The target is an ANTAR domain-containing protein from Streptomyces.

Target sequence: MESHPSIDQARGMLMTLGPCTADEAWEILVEVSQHSNTKLRAVAEELIATTEGEPLPTPVRVALGEALRRRRAATG

Starting binder sequence: MNEAMIIIKPTVSLLESMLKEGGVDEDDLEDSAEHVERVAEKALKKAEDGDEDEEEVRLYRRLLRQLRRILRRIRRRKEAKKAAQ

Predicted structure:
């Protein structure tokens, strides 16, 4: 409950979206963080903020799209 | 806290955001949306069978309607793109 709730929630979202495992969702978050030059917690918060109508910032959206594509290519 | 509020609803919002803004491959979006739909369908069946709160069941049904609209939009965009080739 008190550790990293936004990161935990974002991981659950990515597991469902991928679809992918919890470890793969973590790798996606790290990859998005690195490629968008955005701190990991901030990435998680931005993903969740879409529920309030905030658009995903362009660097994060692009990095996420590429990470998902790489994941699918690797499993294909 | 239930899975619908914490995981599925925000995931549907994220899908909507990616569809609106573009820049994500439409085949990838379709695959993701189809999986989210299957997860939500399974969760709804579970909630209906378990005599869960009527508001929870209503939420899952609303999310499924939204997911189906998202899927129709993705498929229409893919068909329009194909027709333009």
């Amino acid at each position: 409950m008190e550790s990293h709730p936004s990161i935990d929630q974002a991981r659950g979202m990515l597991m469902t979206l991928g679809p992918c495992t919890a470890d793969e969702a973590w790798e996606i978050l790290v990859e998005v963080s690195q490629h968008s030059n955005t701190k990991l917690r901030a990435v998680a918060e931005e993903l969740i903020a879409t529920t309030e109508g905030e658009p995903l910032p362009t660097p994060v959206r692009v990095a996420l799209g590429e990470a998902l594509r790489r994941r699918r290519a690797a499993t294909g | 806290m239930n899975e619908a509020m914490i995981i599925i609803k925000p995931t549907v919002s994220l899908l909507e955001s990616m569809l609106k803004e573009g820049g994500v491959d439409e085949d990838d979006l379709e695959d993701s949306a189809e999986h989210v739909e299957r997860v939500a369908e399974k969760a709804l069946k579970k909630a209906e069978d378990g005599d869960e709160d009527e508001e929870e069941v209503r939420l899952y049904r609303r999310l499924l309607r939204q997911l189906r609209r998202i899927l129709r939009r993705i498929r229409r965009r893919k068909e329009a793109k194909k027709a333009a080739q």

All structures and binding effects described here come from computation, not from measurement.

## Step 1: positions 7 and 18

I7->V + M18->Q is predicted to impair binding severely. In the baseline, the best design so far, binder I7 rests against target G12, and binder M18 against target L17 and L64. The variant has no reliable modelled placement. Putting a polar amide among leucines is a plausible cause, but the shorter valine may also contribute.

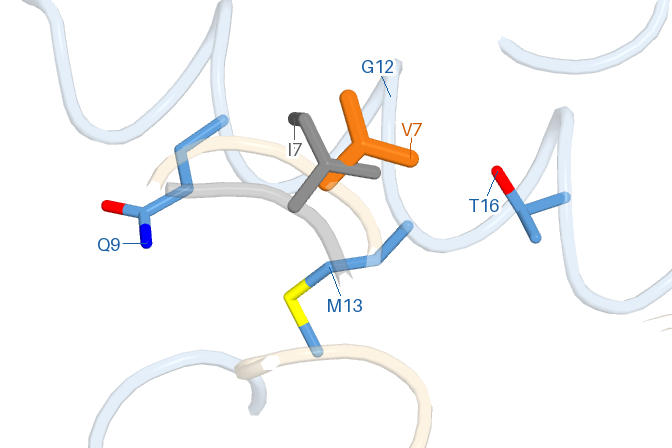
I7->V near target Q9, G12, M13 and T16, with the old side chain gray, the new one orange and target residues blue. These views use one predicted model apiece and draw its polar contacts as dashes; the text goes by what most predictions agree on, which may be fewer bonds.

## Step 2: positions 6, 11 and 17

I6->N + T11->L + S17->H makes for a much worse predicted binder. On the binder, N6 keeps a backbone hydrogen bond to target Q9 but stops packing there, L11 adds target M13, and H17 trades target T50 for P55 and L56. Binder L14 loses both its backbone hydrogen bond to target T50 and its contact with L64. The larger side chains may be unseating the first helix.

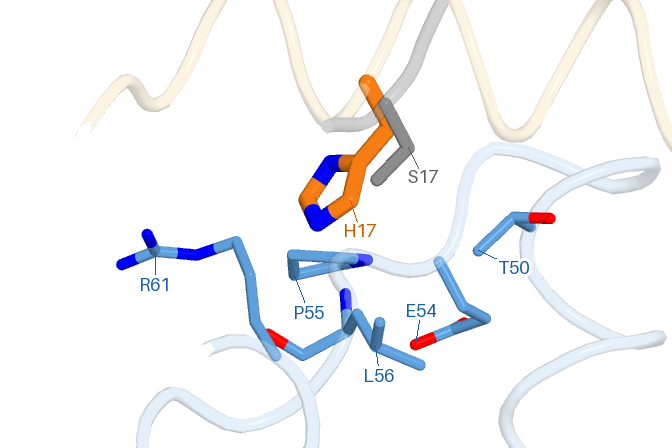
S17->H beside target T50, P55 and L56.

## Step 3: position 15

Between the baseline and the L15->E variant, the better predicted binder is the baseline, by far. The glutamate still touches target L17, but offers a charge to a hydrophobic partner. Hydrogen bonds from binder L14, S17 and S32 to the target also disappear, suggesting that the mismatch disturbs both contacting helices.

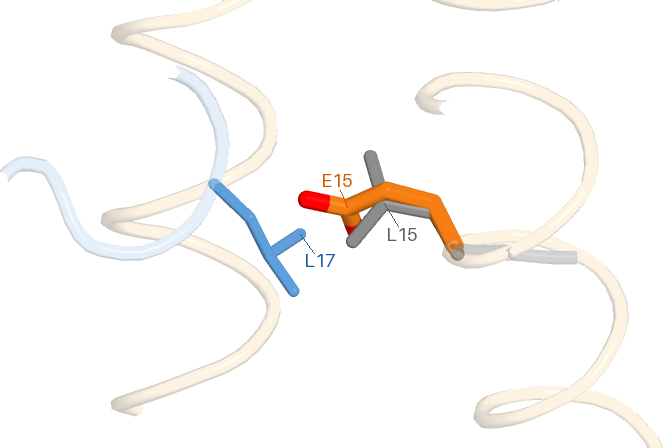
L15->E next to target L17.

## Step 4: position 31

With D31->F introduced, predicted affinity rises. Binder D31, in the second helix, forms a salt bridge with target R72. Phenylalanine gives that up but packs against both R72 and target P19, while binder V36 gains target L17. An aromatic ring suits proline and the flat face of arginine, which may outweigh an exposed ion pair. This variant becomes the baseline.

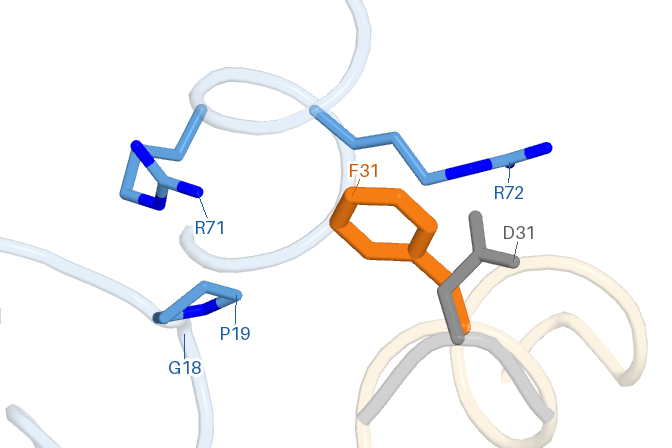
D31->F with target P19 and R72.

## Step 5: positions 7, 18 and 21

I7->L + M18->K + E21->L is a large predicted loss for binding. In the baseline these binder positions meet, respectively, target G12, the leucines L17, L64 and L68, and R61. The variant cannot be placed with confidence. Burying a lysine among leucines is the chemical suspect, although its effect is not isolated.

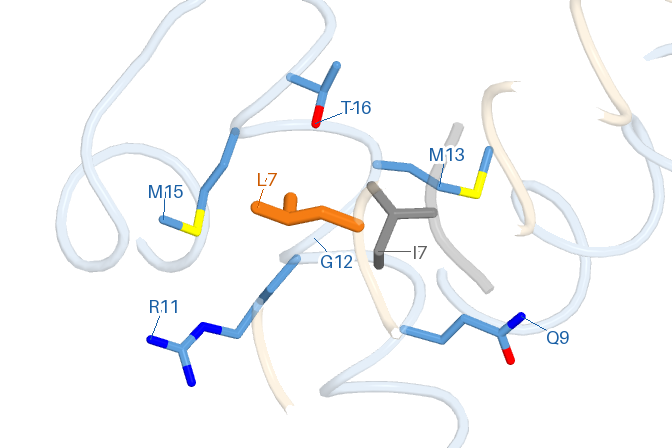
I7->L near target G12, M15 and T16.

## Step 6: positions 15 and 18

L15->R + M18->W sharply weakens predicted binding. Both original binder side chains lie against target L17, and no dependable complex emerges without them. Arginine brings charge to a nonpolar patch, and tryptophan may be too bulky for the space that methionine fills.

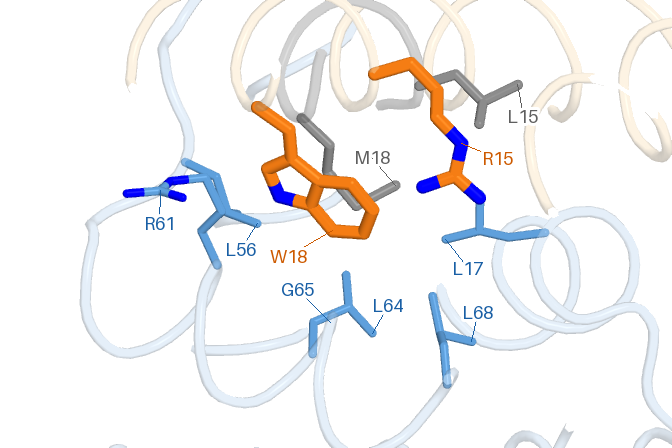
L15->R + M18->W among target L17, L64 and L68.

## Step 7: positions 24 and 35

V24->D + H35->F is expected to impair binding greatly. Binder V24, in the loop after the first helix, covers target G65, and binder H35 touches target P19. The variant's position on the target is uncertain, so there are no new contacts to interpret. Aspartate might be costly to bury against a glycine, which offers no side chain to pair with.

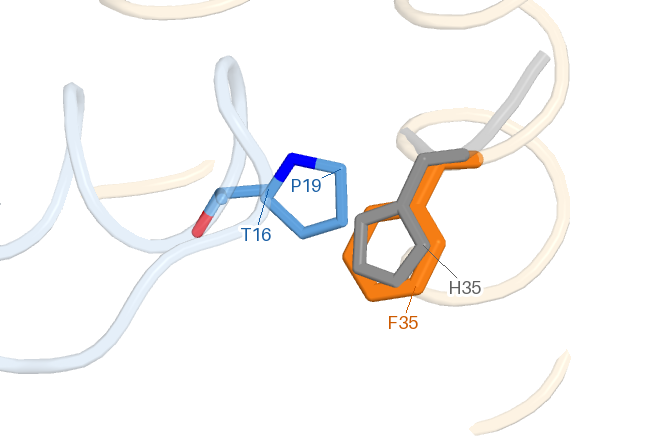
H35->F beside target T16 and P19.

## Step 8: positions 10 and 27

P10->A + D27->A leaves the binder about unchanged in predicted affinity. Binder A10 keeps proline's contact with target M13 but not with T51, and position 27 only grazes target R72 either way. Binder I6 lets go of target Q9 while binder T11 picks up T16, so these contacts seem dispensable or offsetting. The baseline stays.

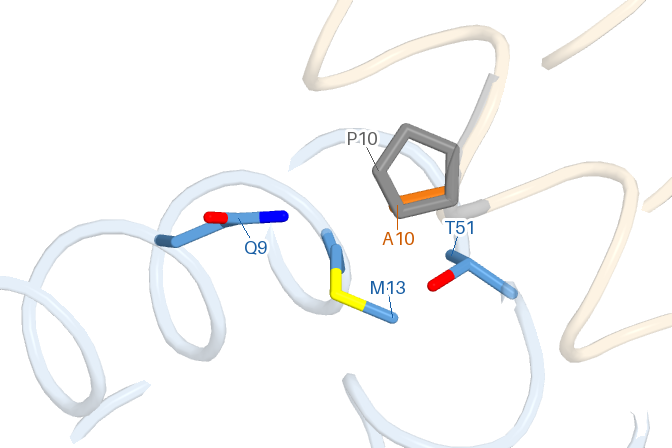
P10->A near target Q9, M13 and T51.

## Step 9: positions 18 and 35

Of the baseline and the M18->W + H35->F variant, the baseline is predicted to bind far better. No trustworthy arrangement replaces the contacts of binder M18 with the target leucines and binder H35 with target P19. Each substitution has now appeared in two poor variants, but neither has been tried alone.

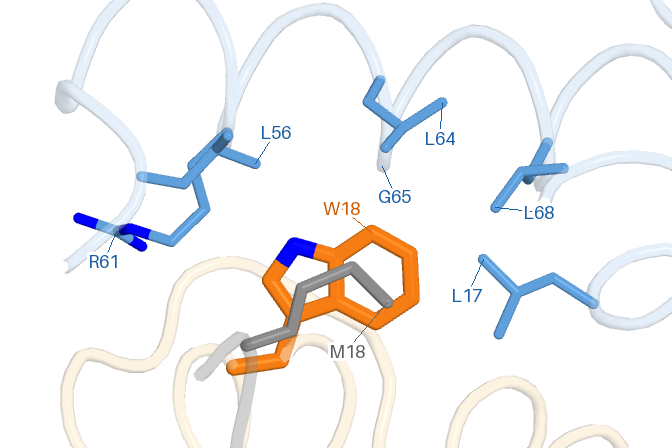
M18->W among target L17, L64 and L68.

## Step 10: positions 7 and 18

With I7->L + M18->I, computed affinity falls. Binder L7 still covers target G12, but binder I18 merely brushes target L56, R61 and L64, where methionine packs firmly among the leucines. Binder L14 also loses its hydrogen bond to target T50. Hydrophobicity alone seems insufficient at position 18, which may need methionine's reach and flexibility.

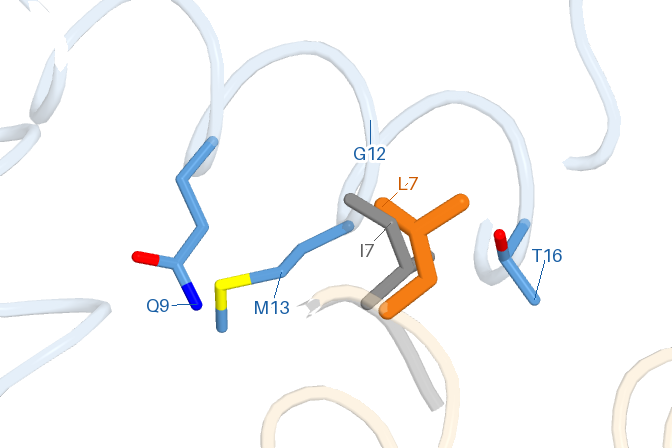
I7->L facing target G12 and its neighbors Q9, M13 and T16.

## Step 11: positions 21, 27 and 28

E21->I + D27->M + D28->P is a predicted loss for binding. Binder I21 gains a backbone hydrogen bond to target R61, and binder M27 packs against target R72. Binder P28 touches target L68 and R69 but cannot keep aspartate's salt bridge to R72, and binder V24 leaves target G65. The lost charge pair and a stiffer backbone may outweigh the new packing.

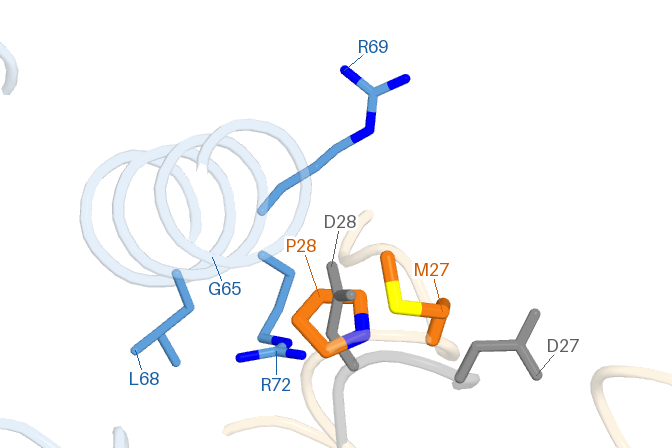
D27->M + D28->P near target L68, R69 and R72.

## Step 12: position 13

S13->N weakens predicted binding. Binder S13 fits against target T50 and T51, whereas asparagine keeps only T51. A new contact between binder E21 and target P55 does not compensate. Since this substitution comes alone, it suggests that the spot beside the threonines prefers a small side chain.

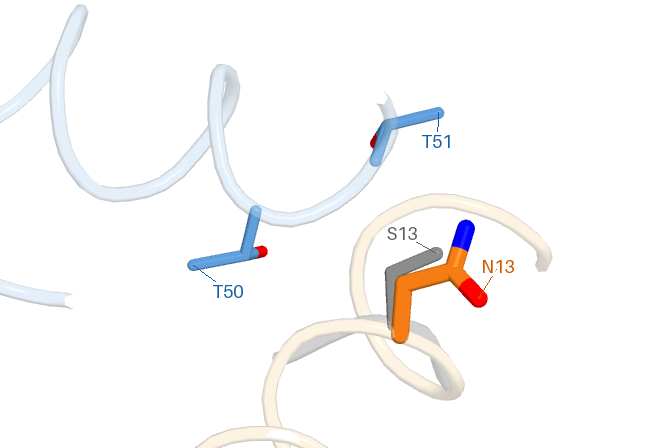
S13->N against target T50 and T51.

## Step 13: positions 10, 13 and 28

P10->I + S13->Q + D28->Y is predicted to impair binding heavily, and the complex is no longer modelled with confidence. The variant enlarges the binder residues facing target M13, T50 and T51, and removes the acid paired with target R72. Crowding would agree with step 12, but the causes cannot be separated.

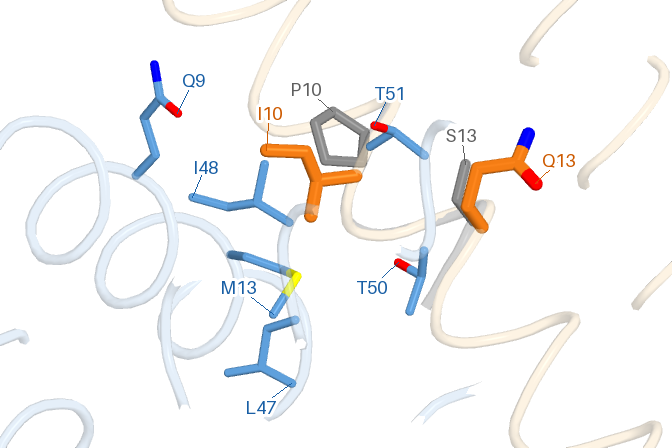
P10->I + S13->Q near target M13, T50 and T51.

## Step 14: position 27

D27->A makes for an essentially unchanged binder in the prediction. Aspartate and alanine both only skim target R72, so this binder acid appears to contribute little. The result also implies that P10->A was roughly neutral in step 8. The baseline is retained.

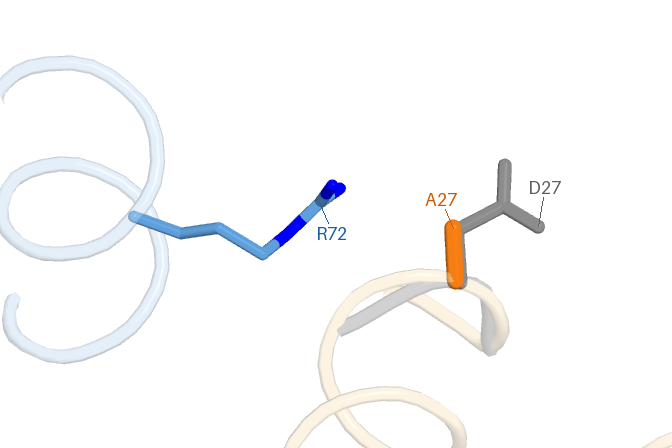
D27->A near target R72.

## Step 15: positions 21 and 35

Between the baseline and the E21->Q + H35->S variant, the better predicted binder is the variant. Binder E21 touches only target R61, whereas glutamine also packs against P55 and L56 and hydrogen bonds to the L56 backbone, a bond that binder S17 gives up. Unlike a carboxylate, the amide can donate to a backbone carbonyl. Binder S35 keeps target P19 and adds a hydrogen bond to the T16 backbone. Either substitution could explain the gain, and both are carried forward.

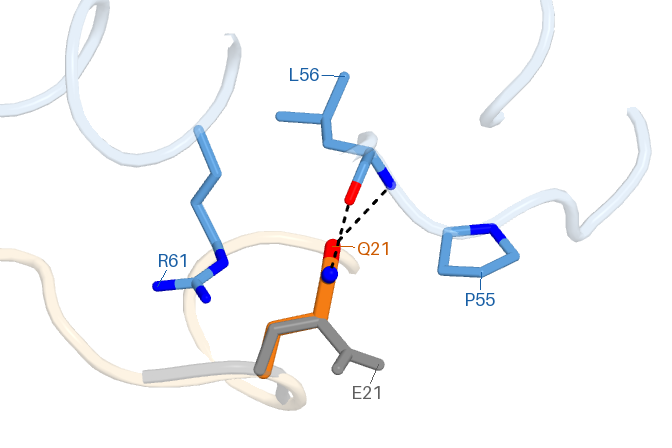
E21->Q with target P55, L56 and R61.

## Step 16: position 11

With T11->S, predicted affinity holds about steady. Binder T11 packs against target L17, while serine makes only glancing contact with target M13 and T16. The methyl group apparently adds little here, and the baseline keeps threonine.

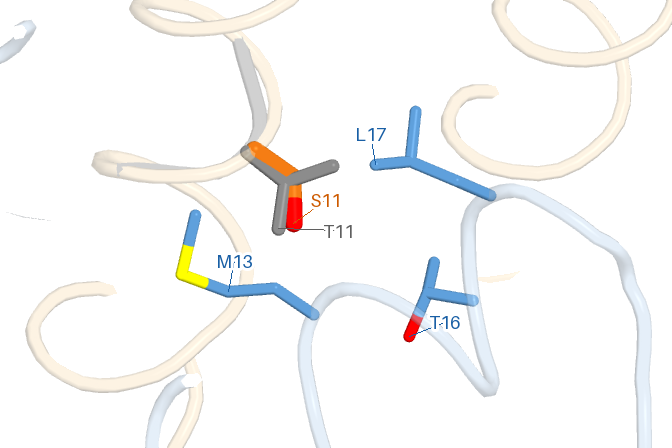
T11->S near target M13, T16 and L17.

## Step 17: positions 10, 36 and 81

P10->A + V36->A + K81->E is a predicted gain for binding. Binder A10 keeps target M13, binder A36 largely withdraws from target T16 and L17, and position 81, in the third helix, has no stable target contact before or after. Binder T11 gains target T16 and binder F31 gains T75, while contacts with target Q9 fade. Smaller side chains might let the helices settle, but the contacts do not clearly explain the gain, and P10->A looked neutral earlier. All three enter the baseline.

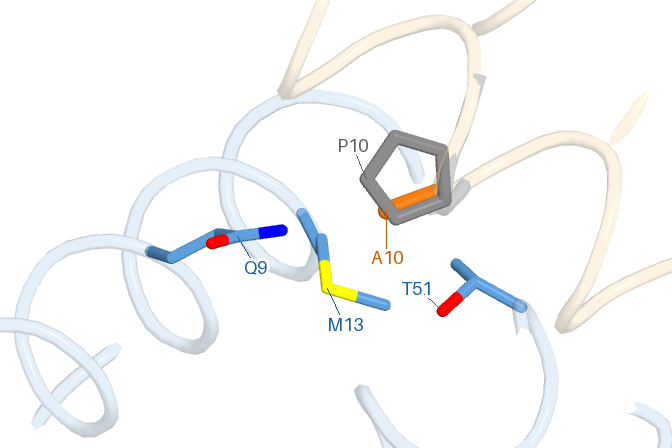
P10->A beside target Q9, M13 and T51.

## Step 18: positions 13, 27 and 53

S13->A + D27->A + D53->S has no appreciable effect on predicted binding. Binder A13 preserves the packing against target T50 and T51, suggesting that small size matters more there than the hydroxyl. Binder position 27 remains marginal to target R72, and loop position 53 has no lasting target contact. The baseline stays.

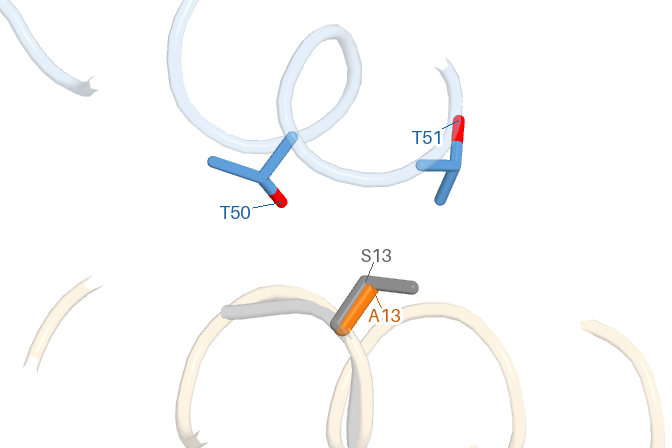
S13->A against target T50 and T51.

## What the target wants

The best design is the step 17 variant, which carries P10->A + E21->Q + D31->F + H35->S + V36->A + K81->E. It has a confidently modelled interface and is predicted to bind far better than the start.

Final binder sequence: MNEAMIIIKATVSLLESMLKQGGVDEDDLEFSAESAERVAEKALKKAEDGDEDEEEVRLYRRLLRQLRRILRRIRRRKEAEKAAQ

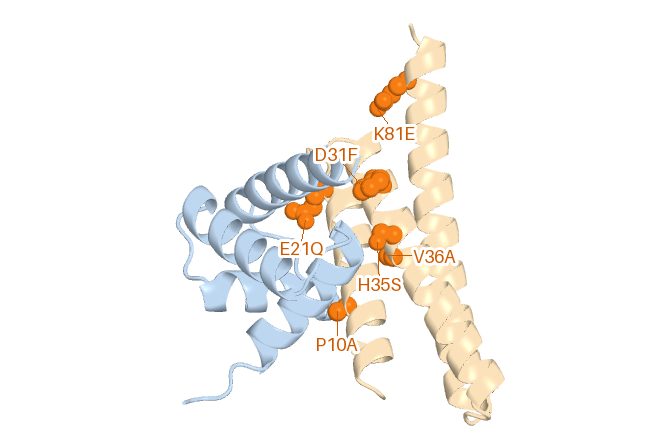
The final complex, with the target pale blue, the binder pale orange and side chains that differ from the start as orange spheres.

The predictions favor a hydrophobic core on the binder's first helix. Binder L14, never varied, meets target M13, L47, L56 and L64, binder L15 covers target L17, and binder M18 reaches target L64 and L68. Every variant that replaces M18 fares worse, though always alongside other substitutions. Around this core, the favored designs keep small residues at binder positions 10 and 13, and nonpolar I7 and V24 over target G12 and G65.

At the edges, the predictions favor an aromatic at binder position 31 against target R72. The best design also retains binder D28 for its salt bridge to R72, and uses neutral polar side chains, binder Q21, S32 and S35, to hydrogen bond to the target backbone at L56, L17 and T16. Binder position 27 tolerates alanine and position 11 serine. The predictions argue against charge at binder position 15, a larger side chain at 13 and, less directly, polar, bulky or branched replacements at 18.